The starting design is an antibody Fv that sits across a helical face of a bacterial response regulator transcription factor.

Target: RAAEARQRISCLSLREREVLDRLAEGCSNKAIARDLEISPRTVEIHRMKMMGKLGARHAAEAVRLRIEATGLGDVA

Starting design: VH: EVQLVESGGGLIQPGGSLRLSCAASGFTFSSYAMSWVRQAPGKGLEWVSVIYTGSPTKYADSVKGRFTISRDNSKNTLYLQMSSLRAEDTAVYYCARNRNLAFDYWGQGTMVTVSS VL: DIQMTQSPFTLSASVGDRVTITCRASQSVEILVNWYQQKPGKAPKLLIYANDLLASGVPSRFSGSESGTDFTLTISSLQPEDFATYYCQQNSNNQSTFGQGTKVEIK

Predicted structure:
């Protein structure tokens, strides 16, 4: 549900949300690390915390939850 | 409305260089990853390259070292600099917007023909 | 690299038929698969994203599903405007790969 998805997304820290947003672009951990100017190991930590908060076992589940929270409705 | 318009295609000799442009409008260009996807005549779709919002890039193995993707966010324009062109690079080149791991908008393409 | 093997390559069908197209991923990894429609001389159009979500303006006769490494596009009742080539695609962290395409032809 969109409401449940939005609630879960709201629990993410800024860094966790930034990692999720880049995963939705298709970025690798290395690309995310470069973009956010942090180490790939730090990206993996944020990713693990993000997935734990979302209840996602895989990046694909996290990205799908993000889609459900925002929808494609803001894209014409 | 979202629009993507490619230009810069044409006929070129093997070994030559060509620069493609994609003019974007109707959305906040700087907020989206952008891709080039090509299609050889009568063949399927092949992803070529992506440039992400933070400027990291990725290339298909077939073009790595020969093609360079870039963007100018102040001009809402995506570029593909192609060099050392080969016959197998002959294709329609599409500009596509990345969103949610999909290509949600495509231009109409520009034709590149590499022929002796 | 994740390869997407699409089947069939060509499919002949009549208006009103139920049409099923399958893509198989080469690895058992969790991915999101997208589907595109392309008509001759036109750019591809996004139909389905994230396995089973309809893109804006896409008719409900189109649906997507997944089971393991198999991803399926279904057209529940084929219409004249649906004769086109369909591609699956995944865009994971270091790869964007398309299936070979399925041409749906009128019988």
């Amino acid at each position: 549900r969109a409401a449940e998805a939005r609630q879960r997304i709201s629990c993410l820290s800024l860094r966790e949300r930034e990692v999720l947003d880049r995963l939705a672009e298709g970025c690798s951990n290395k690309a995310i690390a470069r973009d956010l100017e942090i180490s790939p190991r730090t990206v993996e930590i944020h990713r693990m915390k993000m997935m734990g908060k979302l209840g996602a076992r895989h990046a694909a589940e996290a990205v799908r939850l993000r889609i459900e929270a925002t929808g494609l409705g803001d894209v014409a | 409305e979202v629009q993507l318009v490619e230009s810069g295609g044409g006929l070129i000799q093997p070994g030559g260089s060509l620069r493609l442009s994609c003019a974007a409008s109707g959305f906040t260009f700087s907020s989206y990853a952008m891709s080039w996807v090509r299609q050889a005549p009568g063949k399927g779709l092949e992803w070529v390259s992506v440039i992400y919002t933070g400027s990291p890039t990725k290339y298909a193995d077939s073009v790595k070292g020969r093609f360079t993707i870039s963007r100018d966010n102040s001009k809402n324009t995506l570029y593909l600099q192609m060099s050392s062109l080969r016959a197998e690079d002959t294709a329609v080149y599409y500009c596509a917007r990345n969103r949610n791991l999909a290509f949600d908008y495509w231009g109409q393409g520009t034709m590149v023909t590499v022929s002796s | 690299d994740i390869q997407m093997t699409q089947s069939p390559f060509t499919l002949s069908a009549s208006v009103g038929d139920r049409v099923t197209i399958t893509c198989r991923a080469s690895q058992s990894v969790e991915i999101l698969v997208n589907w595109y429609q392309q008509k001759p001389g036109k750019a591809p159009k996004l139909l389905i994203y994230a396995n089973d979500l309809l893109a804006s303006g896409v008719p409900s006769r189109f649906s997507g599903s997944e089971s393991g490494t198999d991803f399926t596009l279904t057209i529940s009742s084929l219409q004249p405007e649906d004769f086109a080539t369909y591609y699956c695609q995944q865009n994971s962290n270091n790869q964007s790969t398309f299936g070979q395409g399925t041409k749906v032809e009128i019988k």

Numbering runs sequentially along each chain. All structures and outcomes here come from computer modelling, and real binding may differ.

VH Ala33, Tyr52 and Thr53 gather around the target's Glu25 and the loop after it. VH Leu101 lies against the target's Ala24 and Val63, while VH Asn100, Arg99 and Tyr105 reach toward its C-terminal end. VL Leu32 and Tyr49 cover the target helix bearing Ala60, Val63 and Ile67, and VL Asp52 forms a salt bridge with that helix's Arg64. This is our first working design, the reference until another improves on it.

## Design 1: both CDR3 loops

Do VH Leu101Val, VH Tyr105Ser and VL Asn94Tyr damage binding to the target?

Prediction: They do; binding suffers.

Leu101 and Tyr105 had packed on and hydrogen-bonded to the target's Ala24 and Ala76, respectively, while Asn94 only grazed its Ser28. The variant has no reliable modelled pose, so we cannot single out a cause.

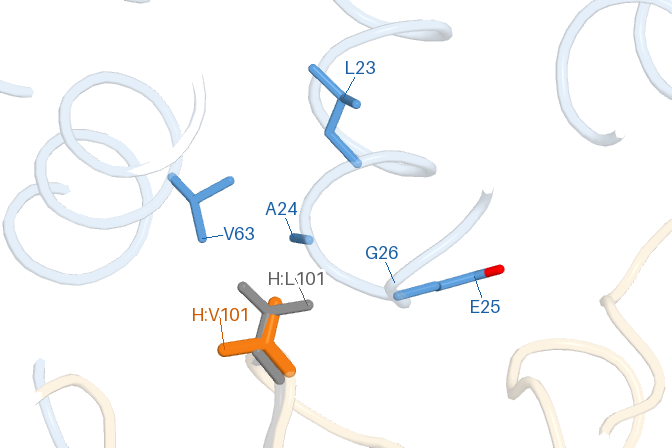
VH Leu101Val near target Ala24 and Val63, with the old side chain gray, the new one orange and target residues blue. Dashes in these pictures mark polar contacts in a single prediction; the description keeps to bonds found in a majority of the models.

## Design 2: VH position 101

Would you expect VH Leu101Phe to destabilise the complex?

Prediction: Yes, the complex is likely to be greatly destabilised.

No dependable pose emerges. Phenylalanine is hydrophobic like leucine, but its rigid ring may not fit the space by the target's Ala24 and Val63.

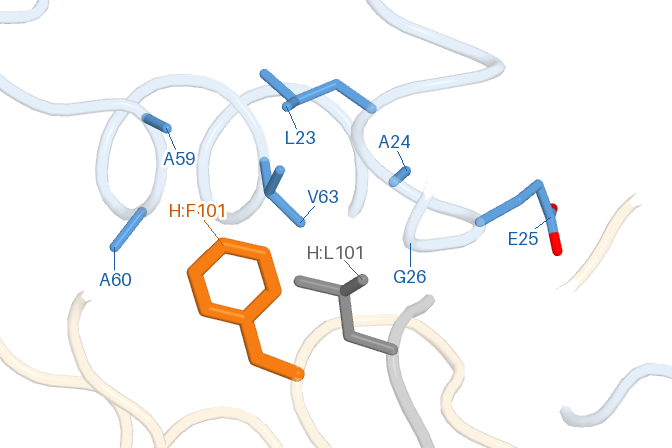
VH Leu101Phe beside target Ala24, Glu25 and Val63.

## Design 3: CDR-H2 and the VL face

Are VH Gly54Ala, VL Leu32Trp and VL Tyr49Lys together enhancing, neutral or detrimental for affinity?

Prediction: Strongly detrimental.

Gly54 had skimmed the target's Asp35, Leu32 covered its Ala60 and Val63, and Tyr49 its Ile67. Bulk or charge might disrupt that nonpolar patch, but without a trustworthy pose this remains a guess.

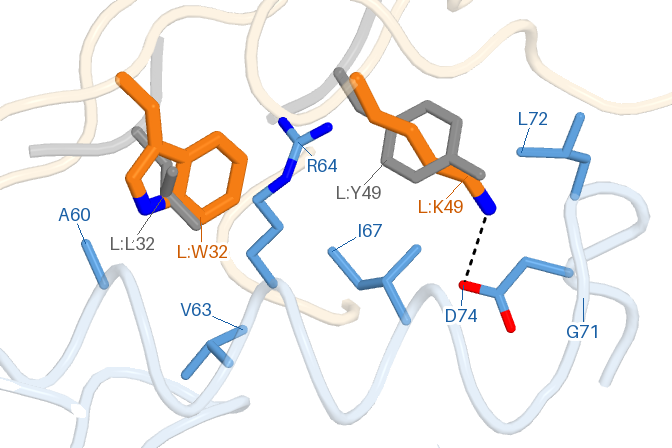
VL Leu32Trp and Tyr49Lys with target Ala60, Val63, Arg64 and Ile67.

## Design 4: VH position 52

Does VH Tyr52Phe enhance binding?

Prediction: No, binding is essentially unaltered.

The ring still rests on the target's Glu25, Gly26 and Cys27. The hydroxyl's hydrogen bond to the Gly26 backbone goes, as does VH Arg99's salt bridge to target Asp74, so neither appears essential. Tyrosine stays.

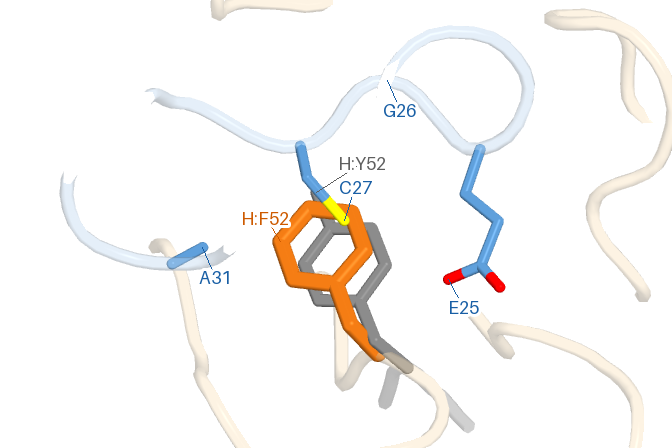
VH Tyr52Phe against target Glu25, Gly26 and Cys27.

## Design 5: VL position 94

May I ask whether VL Asn94Gly loosens the hold on the target?

Prediction: No, the hold becomes much firmer.

Asparagine merely brushed the target's Ser28, whereas glycine makes a backbone-to-backbone hydrogen bond with its Gly26. Dropping the side chain may let CDR-L3 settle against this loop. VL Glu30 also gains contact with target Ala60, while VH Ala33 leaves Glu25. This becomes the working design.

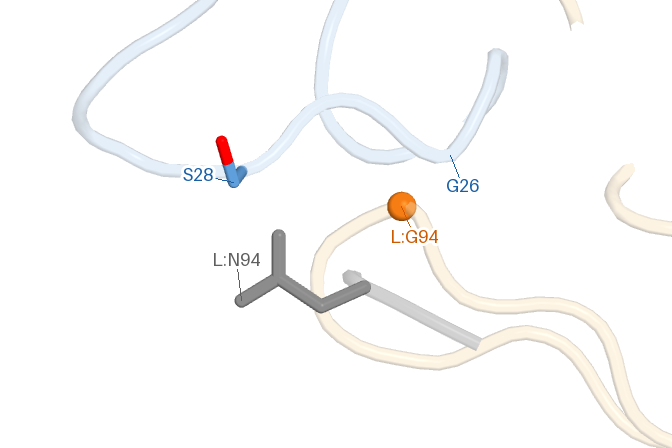
VL Asn94Gly near target Gly26 and Ser28.

## Design 6: VH position 55

Does VH Ser55Gly damage binding?

Prediction: It doesn't; binding improves.

Neither residue touches the target consistently, and packing is lost between VH Arg99 and target Asp74 and between VL Glu30 and target Ala60. The contacts don't explain the gain, though glycine may ease the CDR-H2 turn. We keep it.

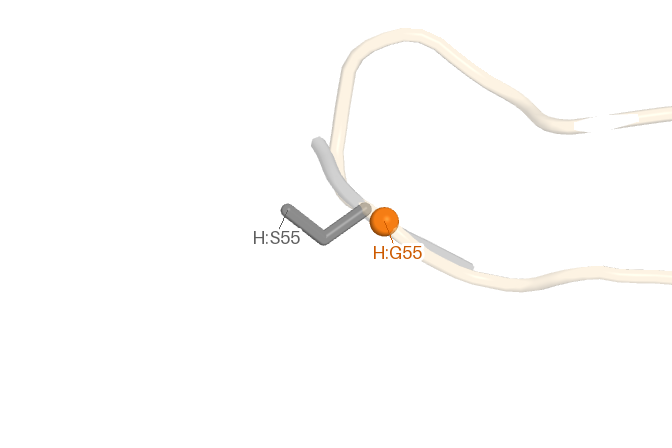
VH Ser55Gly, with no target residue close enough to show.

## Design 7: CDR-H3 and the VL loops

Would you expect VH Asn98Leu with VL Glu30Asp, Ala55Gln and Ser92Met to destabilise the complex?

Prediction: No, the complex is likely stabilised.

Leu98 packs against the target's Glu25, which asparagine scarcely reached. Met92 covers target Ala59 and Ala60, where serine made no lasting contact. Asp30 keeps glutamate's contact with target His58 and adds hydrogen bonds to the Ala59 and Ala60 backbone, plausibly suiting the exposed amides at a helix start. Gln55 stays clear of the target.

VL Asn93 also gains a backbone bond to target Gly26, while VH Leu101 loses its bond to Ala24. The substitutions share the credit and all enter the working design.

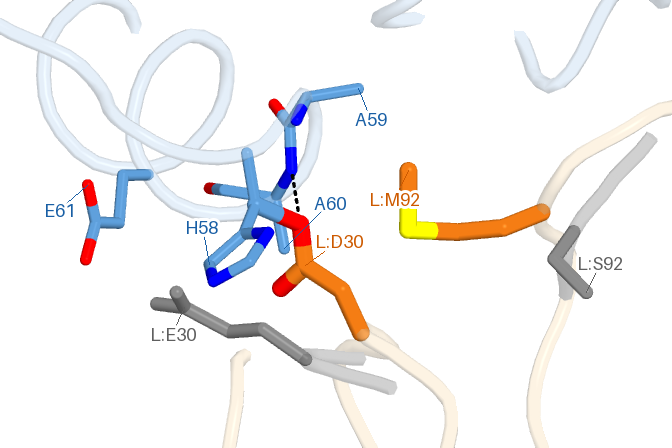
VL Glu30Asp and Ser92Met beside target His58, Ala59, Ala60 and Glu61.

## Design 8: CDR-H3 and VL position 92

How would you classify VH Arg99Leu, VH Asn100Tyr and VL Met92Ser: enhancing, neutral or detrimental?

Prediction: Highly detrimental.

Leu99 trades a hydrogen bond to the target's Asp74 backbone for packing on its Leu72. Tyr100 extends beyond target Ile67 to Ala24 and Leu72, and hydrogen-bonds to Arg66 and Thr70. However, Ser92 abandons the target's Ala59 and Ala60, and VL Asp30 and Asn93 lose bonds to its backbone. The VL losses may outweigh the new VH contacts.

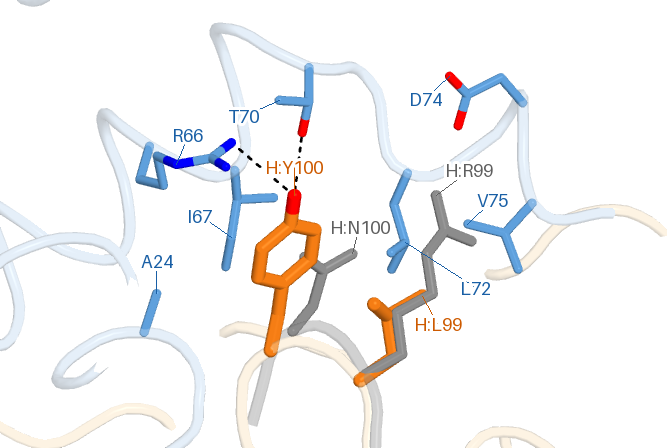
VH Asn100Tyr and Arg99Leu with target Arg66, Ile67, Thr70, Leu72 and Asp74.

## Design 9: VH position 56

Does the VH Pro56Ser variant bind more strongly?

Prediction: No, binding stays about the same.

Proline packed on the target's Ala31 and Asp35. Serine retains Ala31 and hydrogen-bonds to Asp35 through both side chain and backbone. These bonds may only repay the lost rigidity and displaced water. The working design is unchanged.

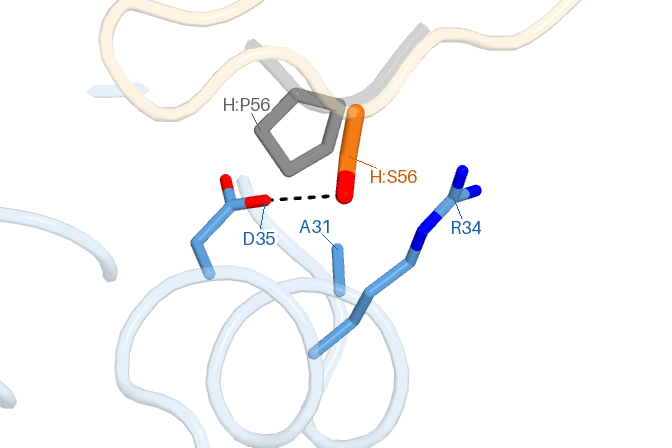
VH Pro56Ser near target Ala31, Arg34 and Asp35.

## Design 10: CDR-H1 and both CDR3 loops

Do VH Tyr32Phe and Leu101Gly, with VL Met92Tyr and Asn93Tyr, reduce the hold on the target?

Prediction: Yes, the hold is sharply reduced.

Tyr32 had touched the target's Ala76, Leu101 its Ala24, Glu25 and Val63, Met92 its Ala59 and Ala60, and Asn93 its Gly26. No credible pose remains. Stripping away the leucine while adding rings to CDR-L3 could spoil the central fit, but we cannot separate these effects.

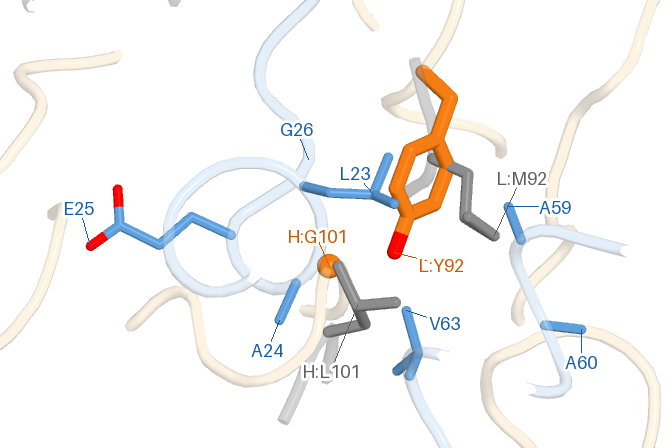
VL Met92Tyr and VH Leu101Gly with target Ala24, Ala59, Ala60 and Val63.

## Design 11: VL position 95

Is VL Gln95Arg damaging to binding?

Prediction: It is; binding suffers.

Neither side chain keeps contact with the target, yet VL Asn93 loses its backbone bond to target Gly26. Arginine may act indirectly by reshaping CDR-L3, so glutamine stays.

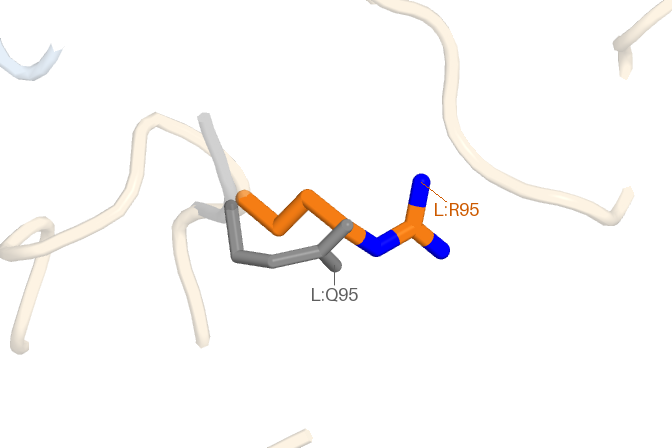
VL Gln95Arg, with no target residue within drawing range.

## Design 12: CDR-H2 and CDR-H3

Should we expect VH Pro56Ser, Lys58Asn and Arg99Leu to destabilise the complex?

Prediction: No, it likely becomes more stable.

Ser56 again hydrogen-bonds to the target's Asp35. Position 58 has no steady contact before or after, and Leu99 gives up arginine's bond to the target's Asp74 backbone. Meanwhile, VH Asn100 and Leu101 regain bonds to target Arg66 and Ala24, although VL Asp30 loses its bond to Ala60 and nears the like-charged Glu61.

Pro56Ser alone was neutral, so the gain probably involves the other substitutions, perhaps through a resettled CDR-H3. All three are carried forward.

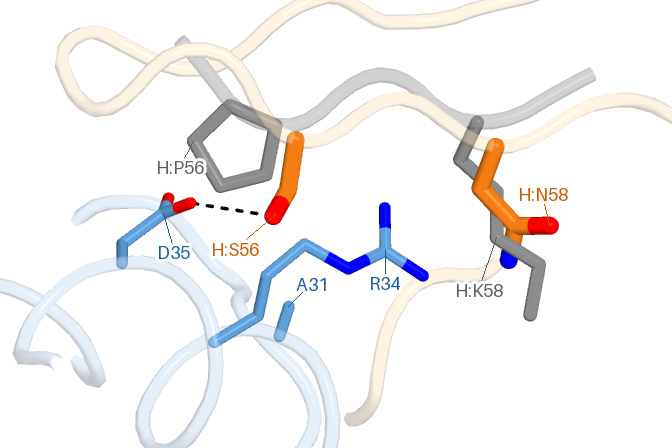
VH Pro56Ser and Lys58Asn with target Ala31, Arg34 and Asp35.

## Design 13: VL position 30

Is VL Asp30Asn enhancing, neutral or detrimental for affinity?

Prediction: Neutral.

Asparagine removes the negative charge near the target's Glu61 and hydrogen-bonds to its His58, but loses packing on Ala60. These effects may cancel, and aspartate remains.

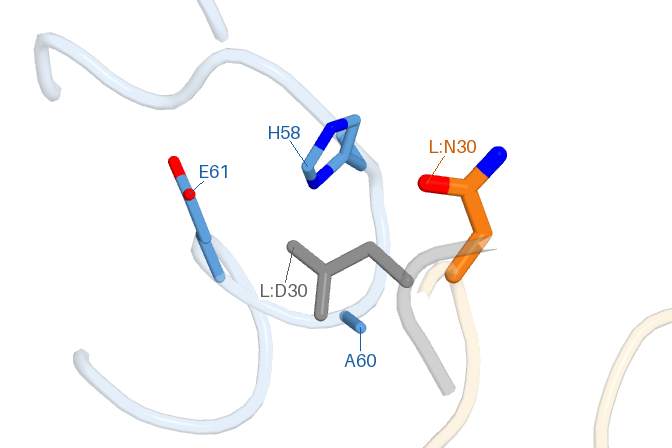
VL Asp30Asn beside target His58, Ala60 and Glu61.

## Design 14: VL position 32

Does VL Leu32Tyr enhance binding?

Prediction: No, it reduces binding.

Tyrosine hydrogen-bonds to the target's Ala60 backbone and packs on Ala60 and Arg64, but gives up leucine's contact with Val63. VL Asp30 also loses touch with Ala60. Compact aliphatic packing seems to suit this spot better than a ring, consistent with the tryptophan in design 3.

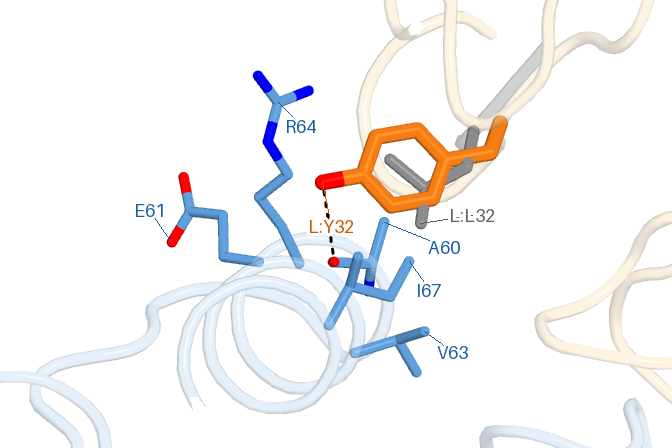
VL Leu32Tyr with target Ala60, Val63 and Arg64.

## Design 15: VH position 101 and CDR-L3

Might I ask whether VH Leu101Ile, VL Asn91Val and VL Gly94Glu weaken the hold?

Prediction: Yes, the hold is much weaker.

Ile101 stays on the target's Ala24 but shifts from Val63 to Ile67. Val91, like asparagine, only skims target Gly26. Glu94 preserves the Gly26 backbone bond and adds contacts with target Cys27 and Ser28, yet VL Asn93 loses its own bond to Gly26. Either the lost Val63 packing or a displaced CDR-L3 could be responsible.

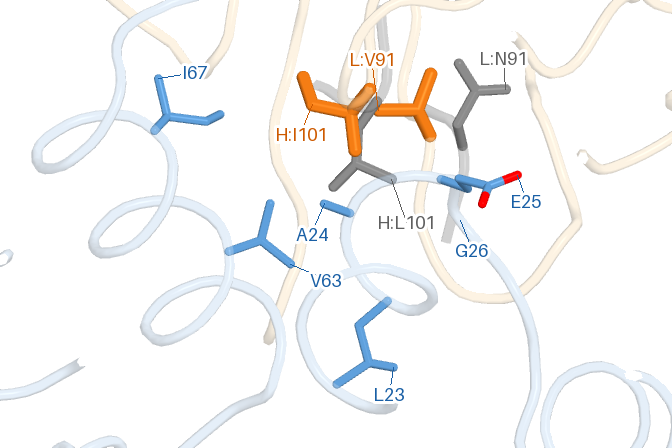
VH Leu101Ile and VL Asn91Val near target Ala24, Gly26, Val63 and Ile67.

## The final design and the target's preferences

Design 12 is the best overall, with a confidently modelled interface and predicted binding far better than the start. It carries VH Ser55Gly, Pro56Ser, Lys58Asn, Asn98Leu and Arg99Leu, plus VL Glu30Asp, Ala55Gln, Ser92Met and Asn94Gly.

Final design: VH: EVQLVESGGGLIQPGGSLRLSCAASGFTFSSYAMSWVRQAPGKGLEWVSVIYTGGSTNYADSVKGRFTISRDNSKNTLYLQMSSLRAEDTAVYYCARLLNLAFDYWGQGTMVTVSS VL: DIQMTQSPFTLSASVGDRVTITCRASQSVDILVNWYQQKPGKAPKLLIYANDLLQSGVPSRFSGSESGTDFTLTISSLQPEDFATYYCQQNMNGQSTFGQGTKVEIK

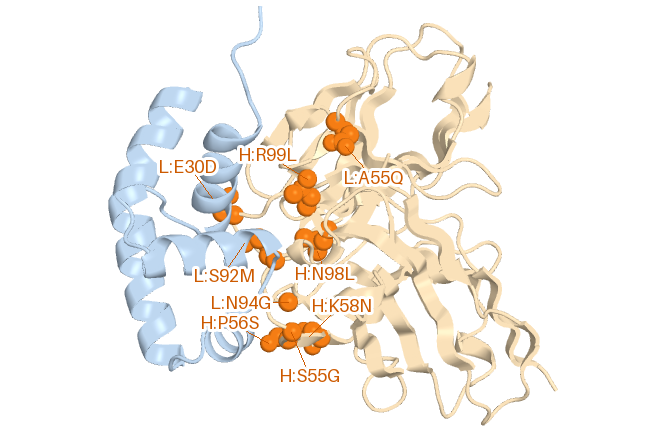
The whole final complex, with the target pale blue, the binder pale orange and side chains that differ from the start as orange spheres.

The predictions favor aliphatic cover for the target's Ala24, Ala59, Ala60 and Val63: leucine at VH 101 and VL 32, and probably methionine at VL 92. They also favor backbone bonding from VL 93 and 94 to target Gly26, with glycine at 94 and glutamine retained at 95. Glycine is preferred at VH 55 too.

Around this core, the best model keeps VH Thr53 and Leu98 on target Glu25, VH Asn100 on Arg66, VL Tyr49 on Ile67 and VL Asp52 paired with Arg64, though none was tested alone. There is room for either tyrosine or phenylalanine at VH 52, proline or serine at VH 56, and aspartate or asparagine at VL 30.

The predictions argue against aromatic rings at VH 101 and VL 32, against arginine at VL 95, and against adding hydrogen bonds at the expense of the packing on target Val63.